Target: DNA repair protein RecO from unclassified Elusimicrobiota.

Target sequence: MILNAFGVSLARRALGEYDRLTTVFTEELGKLPVRFVGVCRPAGKLKALAEPAVWAEYRLHVAPRSEFAKCVGGRIVSTFPAARADLARTTALLYCCEILDKLTAERAPSPEKYRLLCATLAALEASPSRWLSLSFGLRLMDLAGFGLRERAPAPAASVWEALHETEPAELAGLGFERAAAMSARRALEAHFETQTGRRLKTAEFRESLLTVPRPEGVTK

Starting nanobody binder, numbered sequentially: EVQLLESGGGEVQPGGSLRLSCAASGFISQLLFMSWYRQAPGKQREWVSTILFGGFLFYAESVKGRFTISRDNAKNTLYLQMSSLRAEDTAVYYCATLSQDYDTTRGPNGLYWGQGTLVTVKP

Predicted complex (target, then binder):
Amino acid sequence: MILNAFGVSLARRALGEYDRLTTVFTEELGKLPVRFVGVCRPAGKLKALAEPAVWAEYRLHVAPRSEFAKCVGGRIVSTFPAARADLARTTALLYCCEILDKLTAERAPSPEKYRLLCATLAALEASPSRWLSLSFGLRLMDLAGFGLRERAPAPAASVWEALHETEPAELAGLGFERAAAMSARRALEAHFETQTGRRLKTAEFRESLLTVPRPEGVTK
Amino acid sequence: EVQLLESGGGEVQPGGSLRLSCAASGFISQLLFMSWYRQAPGKQREWVSTILFGGFLFYAESVKGRFTISRDNAKNTLYLQMSSLRAEDTAVYYCATLSQDYDTTRGPNGLYWGQGTLVTVKP
């Protein structure tokens, strides 16, 4: 069967020398492993659709006994270009994709998770707010049935309800409080690890950027 | 598993240039980020530059305008072209990468590191 599905690409991996296997979270079919044939070749036609954090209408061939759907075309809605020009926002896009991928089963549609993902990624396109990926993770844990709503860490108590209740587009208005953010993020990521047994690779990358030295010139 | 091998380090005069290479092996199309870090003697490791899968480039303020990161996708090789080198650039340079993988058998921390290549800028 060939069909069109709106979705967001979450993760990619190689499949042989020239192909990609990309997880796409679709509105109607849930999370699907999608094969992209020949996209690693210089003249590959579907390269952009195979990359993570792309919102598109995918044209898919879905066979009843195939492990993978096959991408045969598509139309990009957004690559989030403003966010991609900012390393912190790009890392947040990929963080949202990773945590969703690791918290969802294949072929289990969730309109609530899909809408939250799309709203969060669109908000990351519009704003450098450092609350967006944290709020997404907390709200996603709630939707997955592993919520932390009732378990605010003390340093984050002042922002905890806003992180669960405020629409992604409105989080730019929430003043940044470093200690609260660090405490809330540690709580989220520790809980994720406890519930899934998995670590967030994008969290490790984000942490590696925090060791960048201050520019002081030549004196040391 | 992904293995990273840096090369191209050596001694250079102030104002000189070097090009570092980082060759990846294993599952070469899984790389999400490719980055350079450096560690000077007695200092913490610091981030230098990153190239993302979409071709976006990022630099630490201390190297912006002097260093250029690039990637040869056909060879899965990361480059750091360094110019206008200063004594403060003396360090062991590491490449690192992040892969995305559907299973958890790849890299326990998600980042893969090379063993490093020494760059010495003579006083």

All structures and binding outcomes here are computed predictions, not measurements.

## Design 1

Q: With S29W+F53K, is the binder predicted to become less sticky toward RecO?

A: Yes, far less sticky. In the parent sequence (the best so far), CDR1 Ser29 grazes target Arg12 and Arg20, while CDR2 Phe53 packs against target Glu51, Pro52, Arg84 and Leu94. The variant has no reliable pose. Lysine may be repelled by Arg84, but either mutation could be responsible.

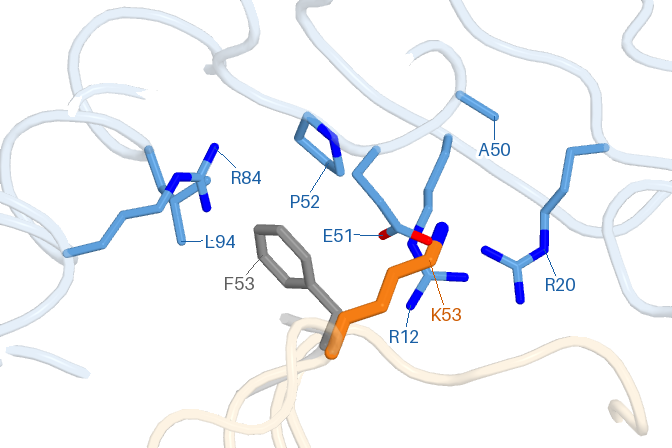
F53K overlaid on the parent pose, with the old side chain gray, the new orange, and target residues including Pro52, Arg84 and Leu94 blue. Here and below, any dashes link polar atoms that lie close in one sampled model; a bond that most other predictions lack is treated as absent in the text.

## Design 2

Q: True or false: compared with the parent sequence, L98K changes predicted binding very little.

A: False; it deteriorates sharply. CDR3 Leu98 rests against target Lys201 and Thr202. The variant cannot be placed confidently, possibly because it puts a positive charge beside Lys201.

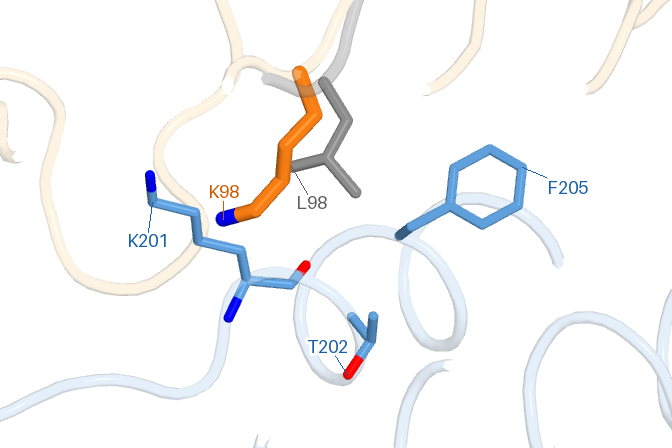
L98K overlaid on the parent pose, near target Lys201, Thr202 and Phe205.

## Design 3

Q: If L98Y went into the binder, would the modelled complex be more or less stable?

A: Less stable. Leucine's fit against target Lys201 and Thr202 gives way to an uncertain pose. Since lysine also loses, this position may prefer a smaller, nonpolar side chain.

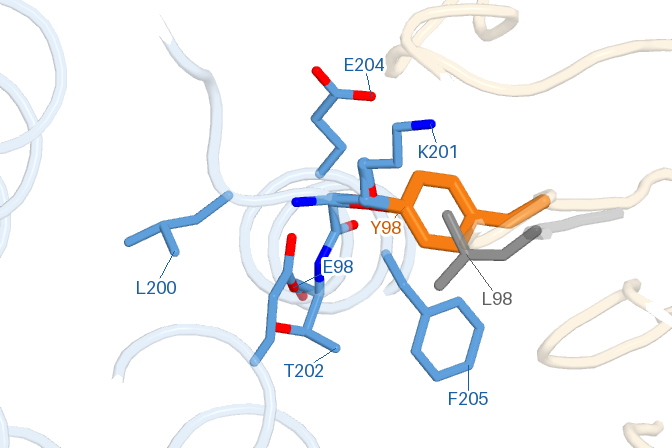
L98Y near target Lys201, Thr202 and Phe205.

## Design 4

Q: Would Q100I+P108E likely compromise the binder's predicted hold?

A: Unlikely; it stays about the same, and the parent sequence is kept. In CDR3, Gln100 contacts target Ala11, whereas Ile100 brushes target Lys201. Neither residue at binder position 108 makes a lasting contact. The pose shifts, bringing framework Gln44 against target Thr211, perhaps in compensation.

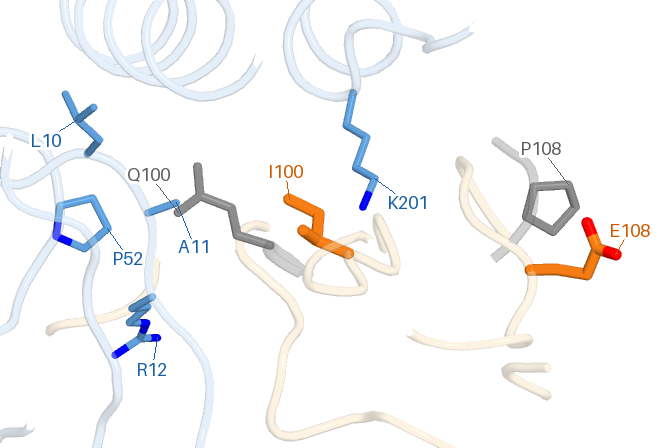
Q100I+P108E, with target Ala11, Arg12 and Lys201.

## Design 5

Q: If F53H+F56E were made, would you expect a stronger or weaker binder?

A: Weaker, by prediction. Both CDR2 phenylalanines lie against target Arg84, with Phe56 also reaching target Ala85. The variant finds no dependable pose, suggesting that polar replacements suit this patch poorly, though their effects cannot be separated.

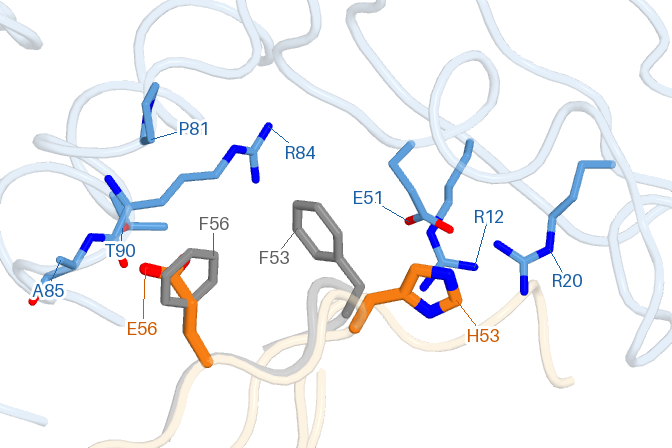
F53H+F56E overlaid on the parent pose, near target Glu51, Arg84 and Ala85.

## Design 6

Q: What does F56S+F58A do to predicted affinity?

A: It lowers it. CDR2 Phe56 and Phe58 together cover target Arg84, Ala85, Asp86 and Leu87. With serine and alanine the pose becomes uncertain, plausibly because small side chains bury too little of that surface.

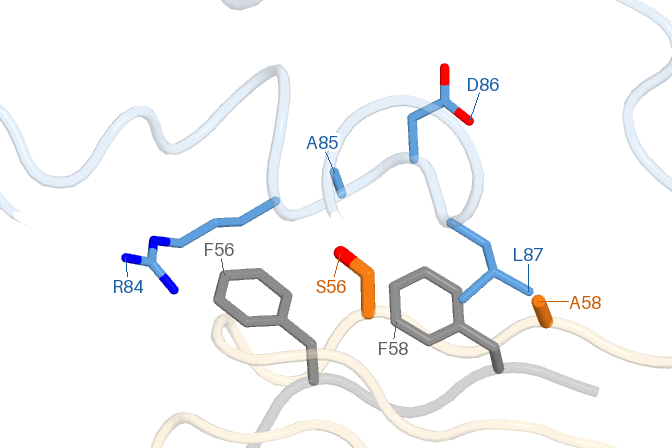
F56S+F58A beside target Arg84 through Leu87.

## Design 7

Q: With Y102D, is the binder predicted to become less sticky?

A: No, it becomes far stickier, and Y102D enters the parent sequence. CDR3 Tyr102 lies against target Arg13, Leu21 and Thr23, while Asp102 only skims target Lys201.

The binder repositions: its Leu32, Thr50 and Phe53 gain contacts with target Lys201, Phe205 and Arg12, respectively, while others disappear, including binder Leu52 against target Thr90. Aspartate's own contact does not explain the gain; removing the ring may permit a better overall fit.

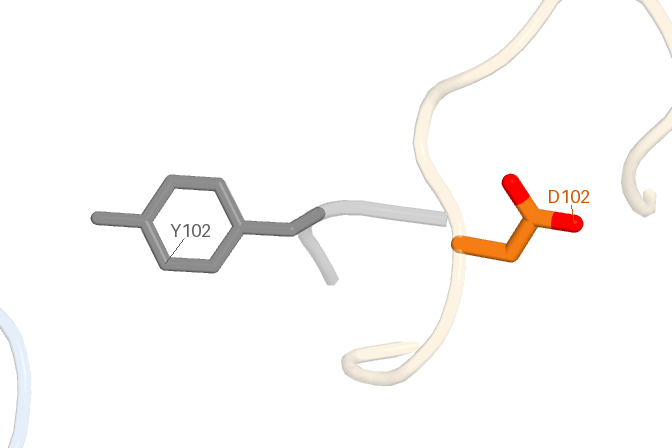
Y102D, with the previous binder overlaid on the new pose.

## Design 8

Q: True or false: P108G changes predicted binding very little.

A: False; it deteriorates. CDR3 Pro108 lightly touches target Arg199 and Lys201, and glycine grazes only Arg199. The pose shifts, and binder Asp103 loses its backbone hydrogen bond with Arg199. Proline's rigidity may help organize this version of the loop.

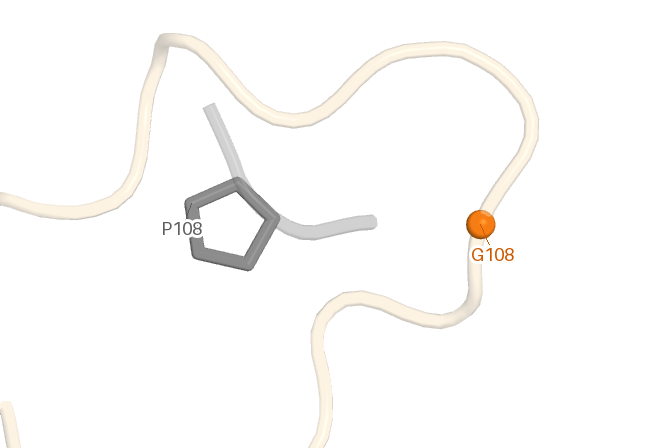
P108G, with the previous binder overlaid on the new pose.

## Design 9

Q: If L52I+L98Y went in, would the modelled complex be more or less stable?

A: Less stable. CDR2 position 52 skims target Thr90 and Leu94 with either side chain. Tyr98 hydrogen-bonds to the backbone of target Lys201 and Phe205 but lacks leucine's packing against target Glu204. The pose shifts, and binder Asp103 and Thr104 lose hydrogen bonds to target Arg199, which may outweigh the additions.

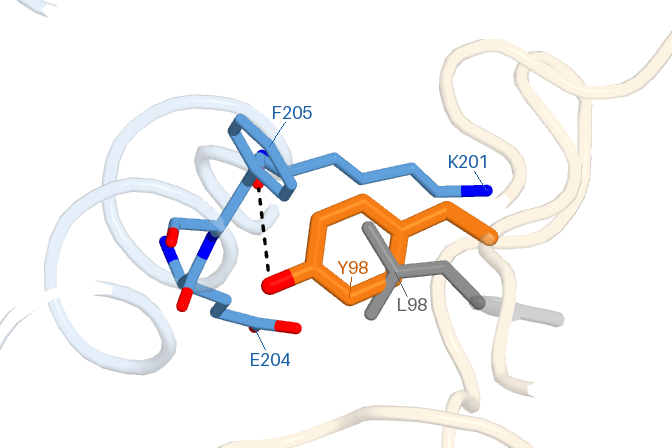
L98Y beside target Lys201, Glu204 and Phe205.

## Design 10

Q: Would F33Y likely compromise the predicted hold?

A: Yes, it likely would. CDR1 Phe33 sits against target Phe205. Tyrosine keeps that contact and reaches target Leu94, but binder Leu32, Leu98 and Thr105 each lose packing. The added hydroxyl may be awkward in this hydrophobic patch.

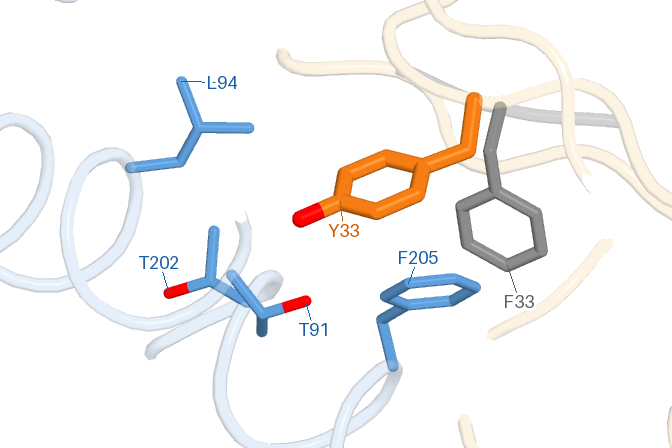
F33Y near target Leu94 and Phe205.

## Design 11

Q: If P108G+G110Y were made, would you expect a stronger or weaker binder?

A: Stronger, by prediction, and both mutations carry forward. CDR3 Gly110 hardly reaches target Glu204, whereas Tyr110 lies along target Arg199, Leu200 and Lys201 and makes a backbone hydrogen bond to Glu204. In the shifted pose, Gly108's backbone bonds to Arg199, and binder Gln30 gains hydrogen bonds too. Since P108G alone loses, the tyrosine probably drives the gain, perhaps helped by glycine's flexibility.

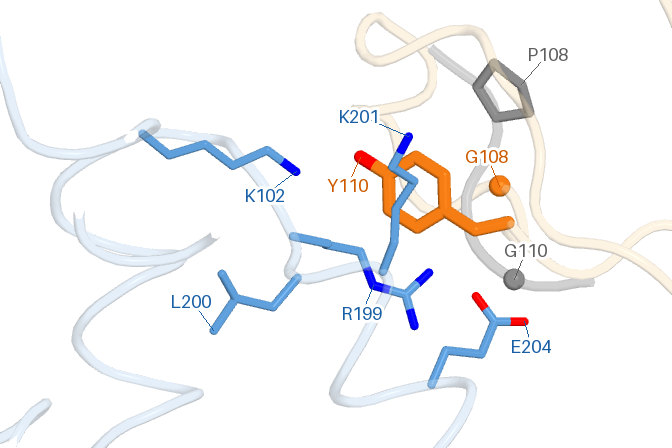
P108G+G110Y near target Arg199, Leu200 and Lys201, with the previous binder overlaid on the new pose.

## Design 12

Q: What does L111N do to predicted affinity?

A: It lowers it greatly. CDR3 Leu111 packs against target Glu204 and hydrogen-bonds to it through the binder backbone. Asparagine keeps only a glancing contact, and neighboring Tyr110 loses its packing against target Leu200. Leucine's nonpolar bulk seems to brace this stretch.

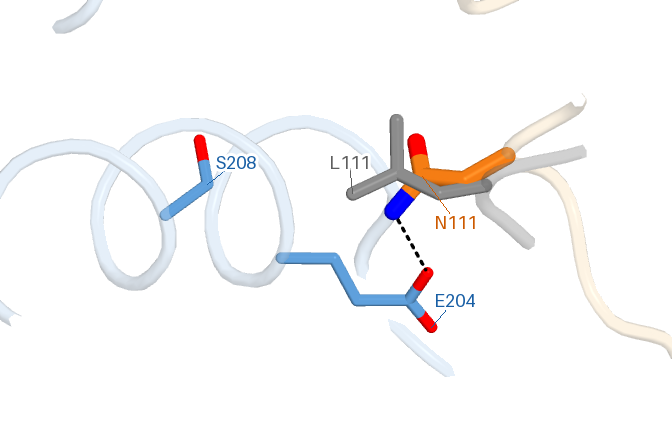
L111N beside target Glu204 and Ser208.

## Design 13

Q: With Q30D+R106N, is the binder predicted to become less sticky?

A: No, it becomes stickier, and both mutations join the parent sequence. CDR1 Gln30 hydrogen-bonds with target Arg12 and the backbone of target Gly16, Glu17 and Asp19. In a shifted pose, Asp30 instead forms salt bridges with target Arg12 and Arg20. CDR3 position 106 has no stable contact before or after, so charge pairing is the likelier explanation, though neither mutation is tested alone.

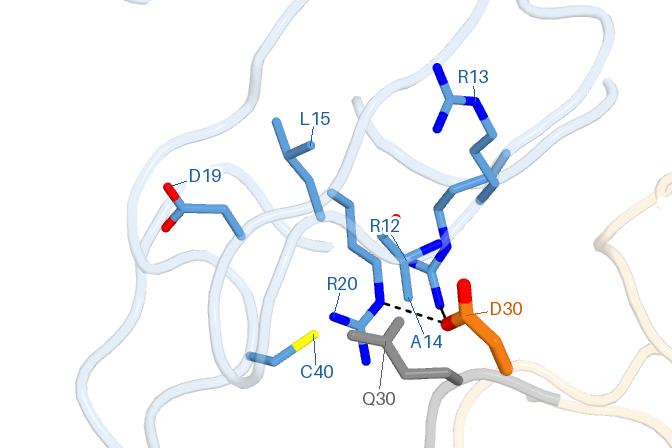
Q30D near target Arg12, Asp19 and Arg20.

## Design 14

Q: True or false: S29Q+D30A changes predicted binding very little.

A: False; it deteriorates markedly. Where binder Ser29 brushes target Arg20, Gln29 bonds to it through its own backbone and contacts target Ala14. However, the pose shifts and Ala30 makes no lasting contact. The lost salt bridges probably outweigh what glutamine adds.

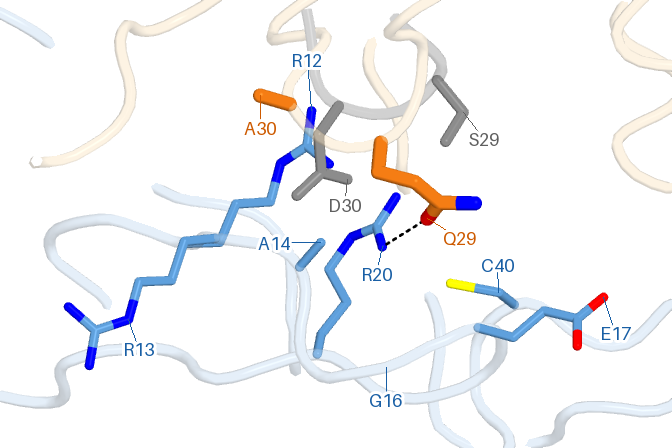
S29Q+D30A near target Arg12, Ala14 and Arg20.

## Design 15

Q: If D30I went in, would the modelled complex be more or less stable?

A: Much less stable. Isoleucine merely grazes target Arg12 and cannot replace aspartate's salt bridges. Binder Tyr110 also loses a hydrogen bond to target Lys102. Aspartate now outperforms variants carrying glutamine, alanine and isoleucine, suggesting that negative charge matters here.

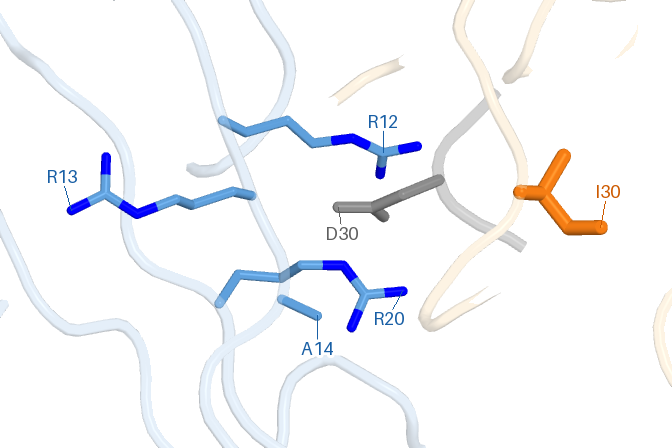
D30I near target Arg12 and Arg20.

## Design 16

Q: Would F56S+F58L likely compromise the predicted hold?

A: Yes, severely. Binder Phe56 covers target Arg84, and Phe58 covers target Ala85 through Leu87. The variant has no trustworthy pose. Alongside Ser56, neither leucine nor the earlier alanine suffices, suggesting that this patch needs at least one of the rings.

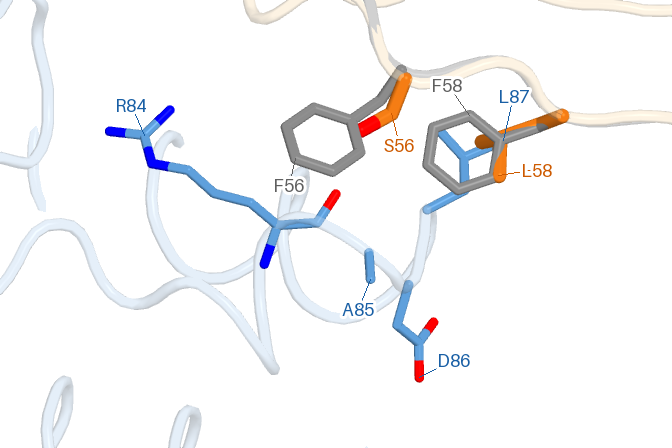
F56S+F58L overlaid on the parent pose, beside target Arg84 through Leu87.

## What RecO wants from a binder

The best is design 13, which carries Q30D+Y102D+R106N+P108G+G110Y and is predicted to bind far better than the start, with a confidently modelled interface.

Final sequence: EVQLLESGGGEVQPGGSLRLSCAASGFISDLLFMSWYRQAPGKQREWVSTILFGGFLFYAESVKGRFTISRDNAKNTLYLQMSSLRAEDTAVYYCATLSQDDDTTNGGNYLYWGQGTLVTVKP

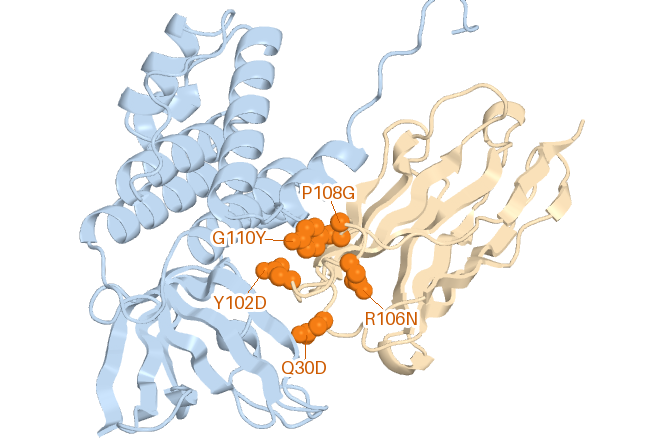
The final complex, with the target pale blue, the binder pale orange and side chains that differ from the start as orange spheres.

The predictions favor aspartate at binder position 30, paired with target Arg12 and Arg20. They also favor aspartate over tyrosine at 102, where it ultimately forms a salt bridge with target Lys102 despite lying near target Glu98.

Much of the remaining modelled interface relies on packing. Binder Phe33 covers target Leu94 and Phe205, Phe53 meets target Arg12 and Glu51, and Phe56 and Phe58 span target Arg84 through Leu87. In CDR3, Leu98, Tyr110 and Leu111 engage the target stretch from Arg199 to Phe205. Framework Tyr37 and Trp47 also make contacts, but their preferences are untested.

The predictions disfavor removing the charge at binder position 30, exchanging the CDR2 rings for small or polar residues, adding a hydroxyl at 33, placing lysine or tyrosine at 98 or asparagine at 111, and introducing Gly108 without Tyr110.